# Mutations in a minibinder designed against archease

The target was archease from an Anaerolineae bacterium, possibly a single domain of the protein.

Target sequence: MVVREERPQAPSYRPLEHTADLGLEVWARSLPELYATAAEGMCALYFDLAAVEPREEREIFARGHDREELLIDWLGNLLYAIEVEHFLPRRFEVVELQDNALRARVWGEPFDPKRHRWRTGIKAATYHNLRVAQNGEGLWTTTIIFDT

Starting design, a 94-residue minibinder: MSRRDRDEEDRKYLKALLYRLYVIVSSFLEDYRRGRYDKEDFILRLRQFRGMKEYFFDENIEAQERVWELYERIYYEGDLDASEELYEVLRRLL

Predicted starting complex, target first:
């Protein structure tokens, strides 16, 4: 018997269960929503996202030769902002998406150890079985495995 | 976007690429030194940096060119031992 998950609200994300790897499932009605939702889900795995206020806006760009490479670059640039710039993203809007590039508005705030809590440190999103595609109902989906 | 703004944008993007490369190489070397590594997985993770040279700028250009040379040896020629020097060059550059 093939067990199908109930169709979740779109956009949405869900942590992977029953695996040793940290990962995320993502669903969205459009590719821009998919990239924004993947970012939100990654950040929610990394830290207590609900505690972050969307006080400061930044612009983040990403590039790739295909949808999968673009996703890796997008999430990688967010990880750079978190780890190097000490900026915790809260809200994401992909405002421009071309075949090989995206531009996003990202709201968040500097890390504050009195208000913010880390969860699982993420080094990178990986190419492991990575596929960004529409399913049979036209929803964009992906499953992301993280290197921790 | 003006020429100056584009140049600044390219510098920011390169810094992010170099940091991400450093993280991946650092993680690989921990496993490599123990003899517990997956070459195909590492090469696949390096794929994202193929266009990195496009964003090079004049400051520290010699180090950037060395990073690219070592990256090419690893990614295109499979010379995993070059990862040690790549790590050290990146560490000093960042």
């Amino acid at each position: 018997m093939v067990v199908r998950e109930e169709r979740p609200q779109a956009p949405s994300y869900r942590p992977l269960e029953h695996t040793a790897d940290l990962g995320l499932e993502v669903w969205a009605r459009s590719l821009p929503e998919l990239y924004a939702t993947a970012a939100e889900g990654m950040c929610a795995l990394y830290f207590d996202l609900a505690a972050v206020e969307p006080r400061e806006e930044r612009e983040i760009f990403a590039r790739g030769h295909d949808r999968e490479e673009l996703l890796i670059d997008w999430l990688g640039n967010l990880l750079y902002a978190i780890e190097v710039e000490h900026f915790l993203p809260r809200r994401f809007e992909v405002v421009e998406l071309q075949d090989n590039a995206l531009r996003a508005r990202v709201w968040g705030e500097p890390f504050d150890p009195k208000r913010h809590r880390w969860r699982t440190g993420i080094k990178a999103a990986t190419y492991h079985n990575l596929r960004v595609a529409q399913n049979g109902e036209g929803l964009w989906t992906t499953t992301i495995i993280f290197d921790t | 976007m003006s020429r100056r703004d584009r140049d600044e944008e390219d510098r920011k993007y390169l810094k992010a690429l170099l940091y991400r490369l450093y993280v991946i190489v650092s993680s690989f070397l921990e496993d490599y030194r123990r003899g517990r590594y997956d070459k195909e997985d590492f090469i696949l993770r390096l794929r994202q940096f193929r266009g990195m040279k496009e964003y090079f700028f004049d400051e520290n250009i010699e180090a950037q060119e060395r990073v690219w040379e070592l990256y090419e040896r690893i990614y295109y020629e499979g010379d995993l031992d070059a990862s040690e020097e790549l790590y050290e060059v990146l560490r000093r550059l960042l």

All structures and binding outcomes described here were computed, and none was measured.

## The site

The site combined a helical face of the target with neighbouring strands and loops. The helical face presented the acidic Glu69 and Asp73, together with Ile72, Gly76, Asn77, Tyr80 and Glu83 to Glu85. Phe61, Arg63, His65 and Asp66 formed one flank, while Lys123 to His128, Asp147 and Thr148 formed another.

The starting binder engaged this surface through its first two helices. On helix 1, Tyr13 and Arg20 converged on the target's Asp73, Ala16 and Tyr19 rested against Tyr80, and Val23 met Lys123. On helix 2, Leu44 and Gln48 lay against the target's Tyr127 and Ile72, respectively, while Arg45, Arg47 and Arg50 paired with acidic target residues. Each variant was built from, and compared with, the best design so far.

## Tyr76Glu

The Tyr76Glu mutation was predicted to be affinity-neutral. Position 76, on binder helix 3, made no stable contact with the target as either tyrosine or glutamate, which probably explains why the added charge mattered so little. The binder's Arg45 came to rest against the target's Thr126, without evident benefit. The starting design was retained.

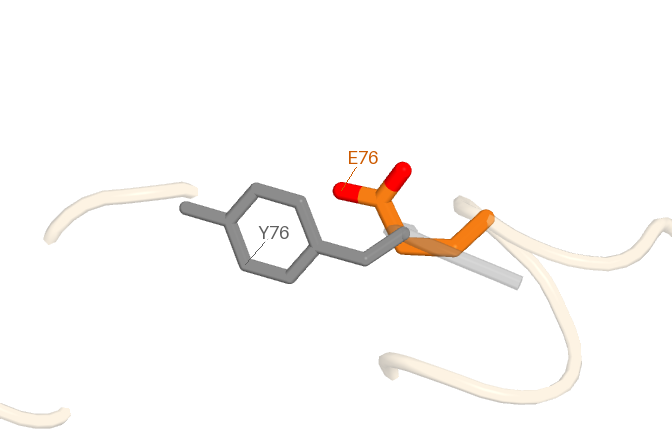
Tyr76Glu, with the old side chain in gray and the new in orange; target residues, blue in these close-ups, are too distant to appear here. Each close-up shows one of several predicted models, with close polar atoms joined by dashes; the description keeps to bonds found in a majority of the models.

## Arg20Ile/Gln48Val

Against the starting design, Arg20Ile/Gln48Val was predicted to be a far weaker binder. Arg20, on helix 1, had formed a salt bridge with the target's Asp73, donated a hydrogen bond to Asn77 and lain over Gly76. Gln48, on helix 2, had rested against Ile72.

The variant could not be placed reliably on the target, so its contacts are unknown. Isoleucine can supply neither arginine's charge nor its hydrogen bonds, making the loss of Arg20 a plausible cause, although the shorter, nonpolar Val48 may also have contributed. Both mutations were discarded.

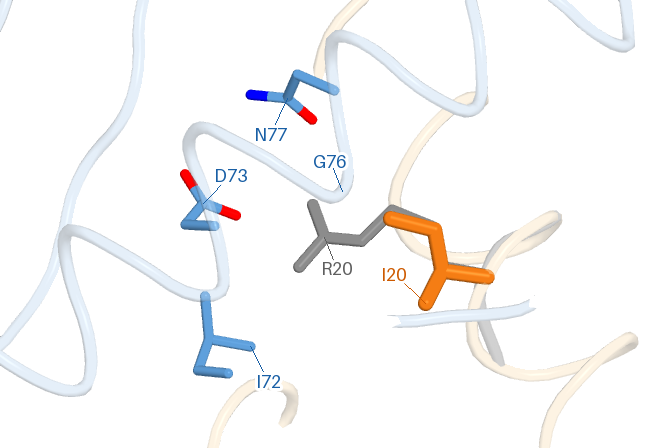
Arg20Ile, with the variant superimposed on the earlier design's pose beside target residues Ile72, Asp73, Gly76 and Asn77.

## Ala16Ile

In the model, Ala16Ile appeared to improve binding. Alanine at this helix 1 position had reached only the target's Tyr80, whereas isoleucine lay against both Tyr80 and Asn77. The larger hydrocarbon side chain probably filled space beside the aromatic ring that a methyl group had left open. Elsewhere, the binder's Arg45 gained contact with Thr126, and its Tyr55 no longer leaned on Arg63. This variant became the best design so far.

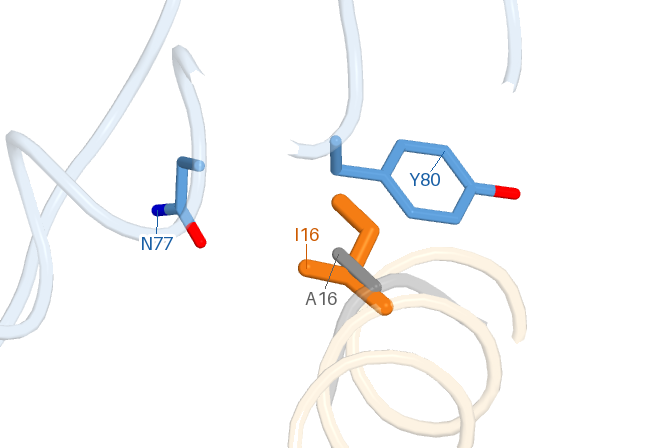
Ala16Ile beside target residues Asn77 and Tyr80.

## Lys12Tyr

Lys12Tyr, added to the Ile16 design, was classed as neutral for predicted affinity. Lys12, on helix 1, had formed a salt bridge with the target's Glu85 in that design. Tyrosine instead hydrogen-bonded to Glu85 and lay against both it and Tyr80. The aromatic contact may have roughly compensated for the lost charge pair. Lysine was kept.

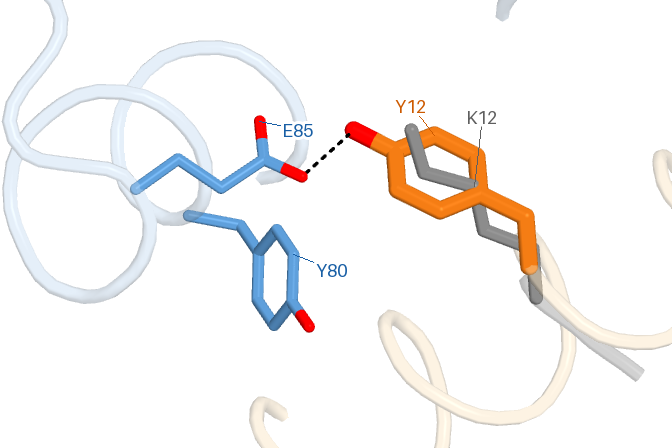
Lys12Tyr beside target residues Tyr80 and Glu85.

## Lys15Gly/Arg20Lys

The Lys15Gly/Arg20Lys variant was expected to bind about as well as the best design so far. Position 15, on helix 1, only grazed the target's Tyr80 before and after mutation. Lys20 preserved the salt bridge to Asp73, the hydrogen bond to Asn77 and the contact with Gly76, suggesting that either long, positively charged side chain could serve here.

Other contacts shifted. The binder's Tyr13 left Asp73 and hydrogen-bonded to Arg63, Ile16 lost touch with Asn77, and Ser27 and Asp41 gained hydrogen bonds to the target's Asp147 and the backbone of Tyr127, respectively. Neither mutation was adopted.

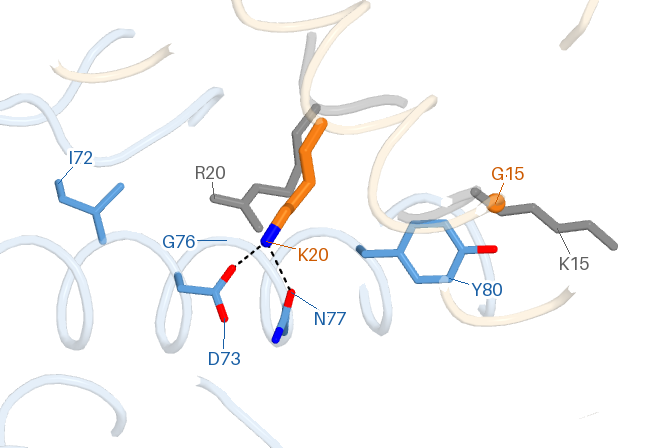
Lys15Gly/Arg20Lys near target residues Ile72, Asp73, Gly76, Asn77 and Tyr80.

## Ser27Asp/Arg45Asn

Ser27Asp/Arg45Asn appeared to leave the modelled binder better able to bind the target. On helix 1, Ser27 had hydrogen-bonded to the target's Lys123. Aspartate made a salt bridge with that lysine, although it also brought a negative charge close to the target's Asp147. On helix 2, Asn45 gave up arginine's salt bridge with Asp147, stayed against Thr126 and gained a hydrogen bond to the backbone of Tyr127.

The new charge pair and backbone bond may together have outweighed the lost bridge and any repulsion, but their separate contributions were not established. Both mutations joined Ile16 in the best design so far.

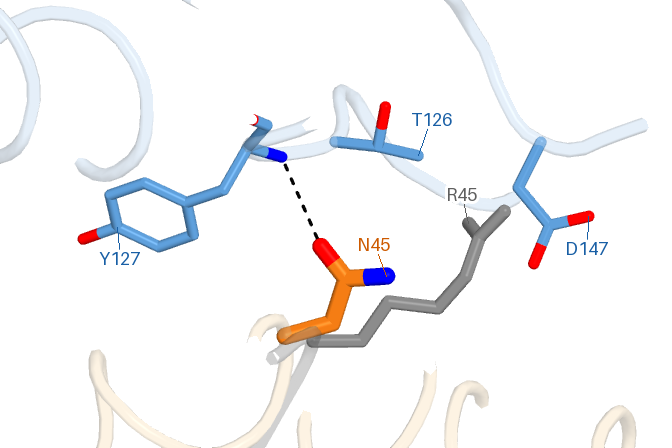
Arg45Asn beside target residues Thr126, Tyr127 and Asp147.

## Gln48Phe/Arg50Tyr

Gln48Phe/Arg50Tyr, both on helix 2, reduced predicted affinity sharply. Gln48 had rested against the target's Ile72 and Tyr127. Phenylalanine kept these contacts and extended to Glu69 and Asp73. Tyr50 touched and hydrogen-bonded to His65, but the salt bridge from Arg50 to Glu69 was gone, as was the contact between the binder's Ile16 and Asn77.

A broader contact surface was therefore not enough. Placing a nonpolar ring against carboxylates while removing a neighbouring positive charge may have left this acidic patch poorly compensated. Neither mutation could be blamed individually, and both were discarded.

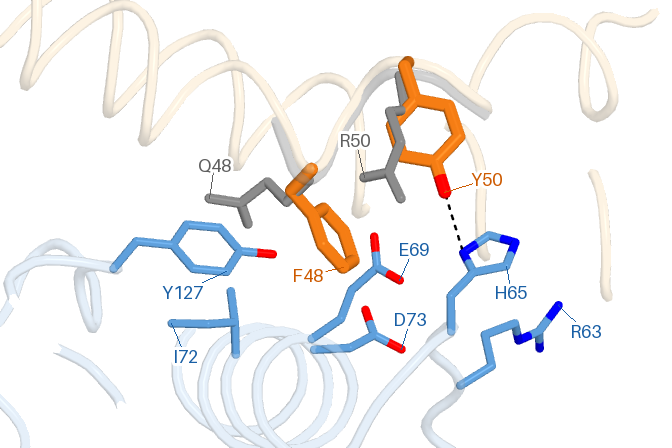
Gln48Phe/Arg50Tyr near target residues His65, Glu69, Ile72, Asp73 and Tyr127.

## Lys12Tyr/Ile61Arg

Compared with the best design so far, Lys12Tyr/Ile61Arg was probably an equally good binder in the model. Tyr12 again exchanged the salt bridge with the target's Glu85 for a hydrogen bond and lay against Tyr80. Position 61, on binder helix 3, had no lasting contact with the target in either form. The pair was not carried forward.

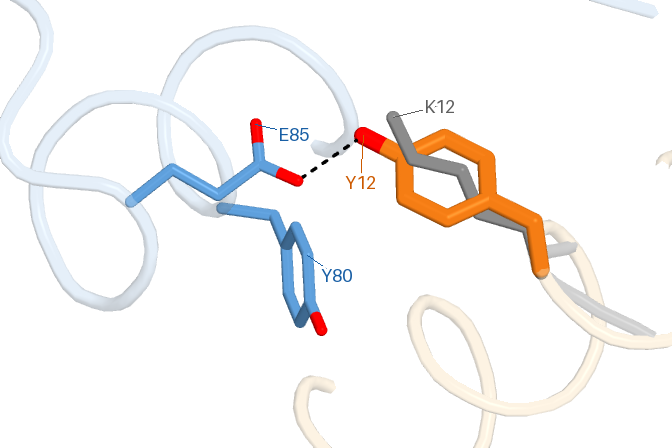
Lys12Tyr, from the variant that also carried Ile61Arg, beside target residues Tyr80 and Glu85.

## Glu9Lys

Glu9Lys appeared to make little difference to modelled binding. Glu9, on helix 1, had paired with the target's Arg63. Lysine lost this salt bridge and settled against Phe61, while the binder's Tyr55 regained contact with Arg63. Tolerance of a charge reversal suggested that the bridge contributed little or was easily replaced. Glutamate was retained.

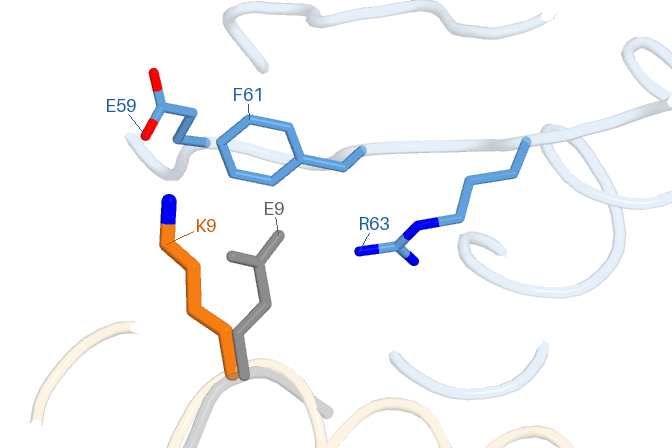
Glu9Lys near target residues Glu59, Phe61 and Arg63.

## Lys12Tyr

Tested alone on the design carrying Ile16, Asp27 and Asn45, Lys12Tyr was predicted to be affinity-neutral. Contact with the target's Tyr80 and Glu85, including a hydrogen bond to the latter, replaced the lysine's salt bridge. The two ways of engaging Glu85 seemed interchangeable, and lysine remained.

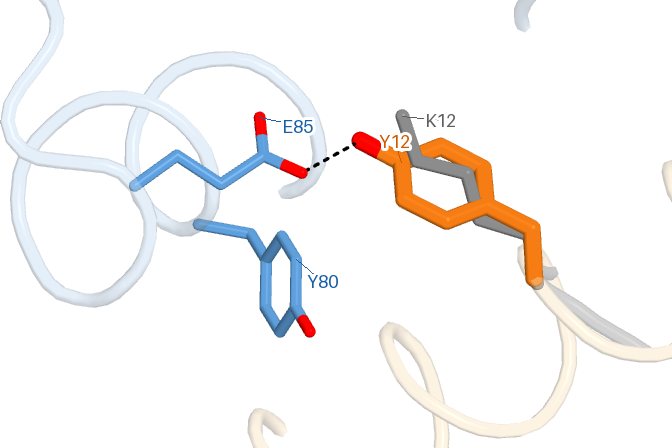
Lys12Tyr beside target residues Tyr80 and Glu85.

## Phe57Ser/Ile61Arg

The Phe57Ser/Ile61Arg variant was expected to match the best design so far. Neither position 57, in a binder loop, nor position 61, on helix 3, engaged the target consistently before or after mutation. This probably explains why replacing hydrophobic residues with polar ones had so little effect. Neither change was kept.

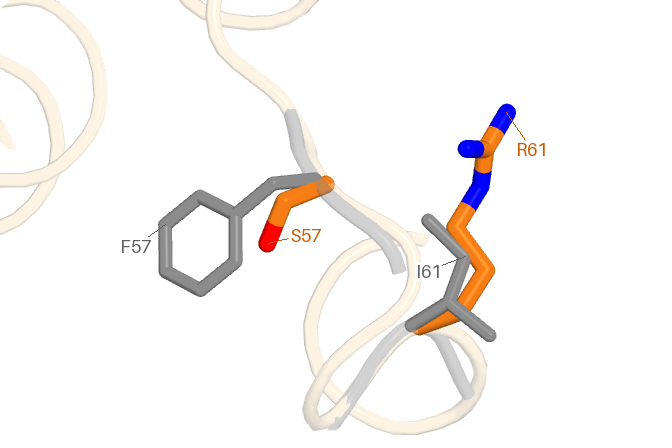
Phe57Ser/Ile61Arg, with no target residue near enough to be shown.

## Glu9Leu/Val23Ile

In the model, Glu9Leu/Val23Ile left binding about the same. Leu9, like lysine before it, traded the salt bridge with the target's Arg63 for contact with Phe61. Further along helix 1, Ile23 lay against Lys123 as valine had done, so its extra carbon found no new partner. The pair was not adopted.

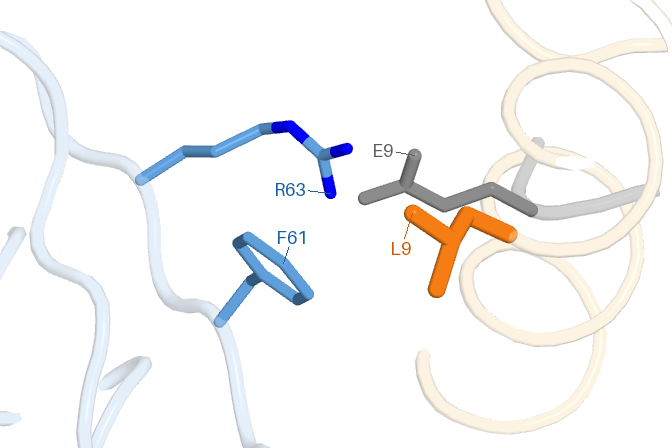
Glu9Leu beside target residues Phe61 and Arg63.

## Asp81Glu

Asp81Glu was classed as neutral for predicted affinity. The mutation lengthened an acidic side chain on binder helix 4 without changing its charge, and neither residue held a contact with the target. Aspartate was kept.

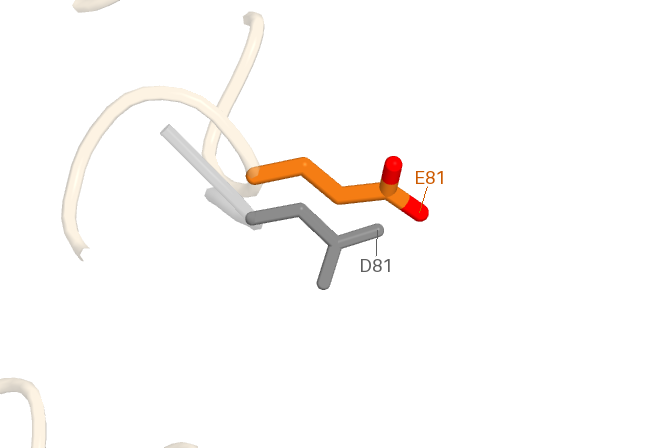
Asp81Glu, with no target residue close enough to appear.

## Ile24Asn/Arg47Tyr

Relative to the best design so far, Ile24Asn/Arg47Tyr was predicted to be the weaker binder. Position 24, on helix 1, only brushed the target's Ala124 in both forms, and position 47, on helix 2, lay against Tyr127 as either arginine or tyrosine. The binder's Glu30 even gained a salt bridge with Lys123.

These contacts did not explain the decline. Removing a positive charge near the target's Asp66 and Glu69 may have been costly, as may introducing asparagine, a poor helix former, in place of a hydrophobic residue. Both mutations were discarded.

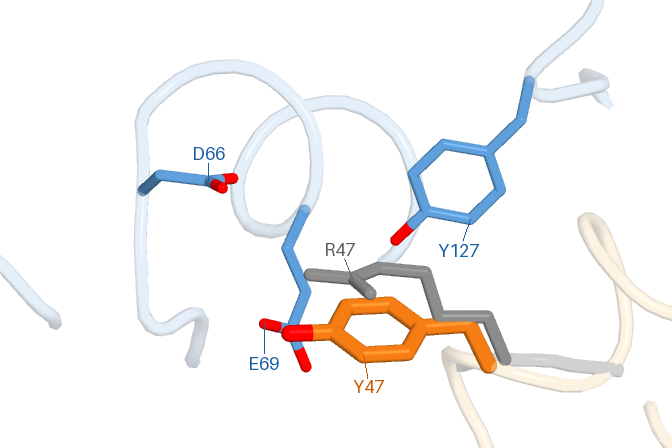
Arg47Tyr near target residues Asp66, Glu69 and Tyr127.

## Leu18Met

Leu18Met appeared to leave modelled binding no better or worse. Although position 18 lay on helix 1, neither hydrophobic side chain made sustained contact with the target. Leucine was retained.

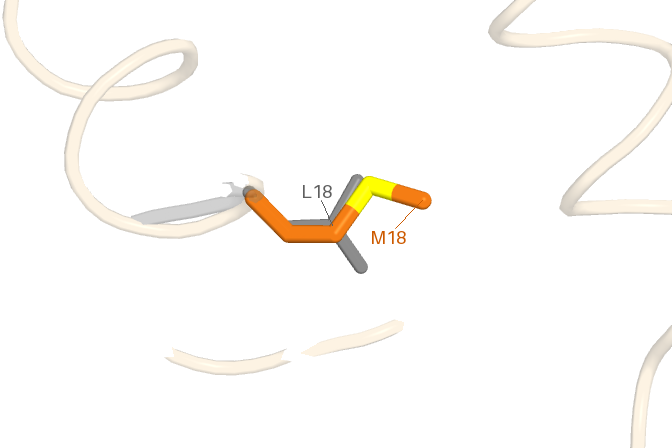
Leu18Met, with no target residue within drawing range.

## The final design

The best design overall carried Ala16Ile/Ser27Asp/Arg45Asn. It had a confidently modelled interface and was predicted to bind far better than the starting design.

Final sequence: MSRRDRDEEDRKYLKILLYRLYVIVSDFLEDYRRGRYDKEDFILNLRQFRGMKEYFFDENIEAQERVWELYERIYYEGDLDASEELYEVLRRLL

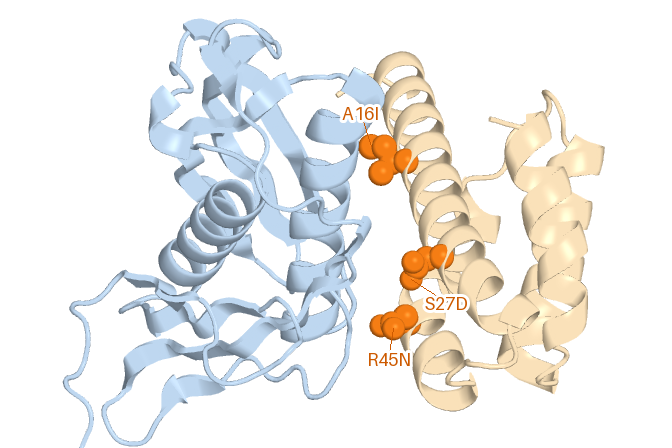
The final complex, with the target in pale blue, the binder in pale orange and the side chains that differ from the starting design as orange spheres.

## What the target favored

The predictions favored an interface carried by binder helices 1 and 2. Position 16 preferred the larger hydrophobic isoleucine over alanine against the target's Asn77 and Tyr80. Position 20 appeared to need a long, positive side chain for Asp73 and Asn77. Aspartate at 27, facing Lys123, and asparagine at 45, bonding to the Tyr127 backbone, were favored as a pair. Tyr13, Tyr19 and Leu44 also remained in the interface, although alternatives were not tested.

Around the target's Asp66, Glu69, Ile72 and Tyr127, the predictions supported keeping the binder's polar Gln48 and positive Arg47 and Arg50. They argued against aromatic replacements there, nonpolar residues at 20 and 48, and asparagine at 24, with the caution that each was tested only alongside another mutation. Positions 9, 12 and 23 tolerated the alternatives tried, and mutations away from the interface offered no predicted gain.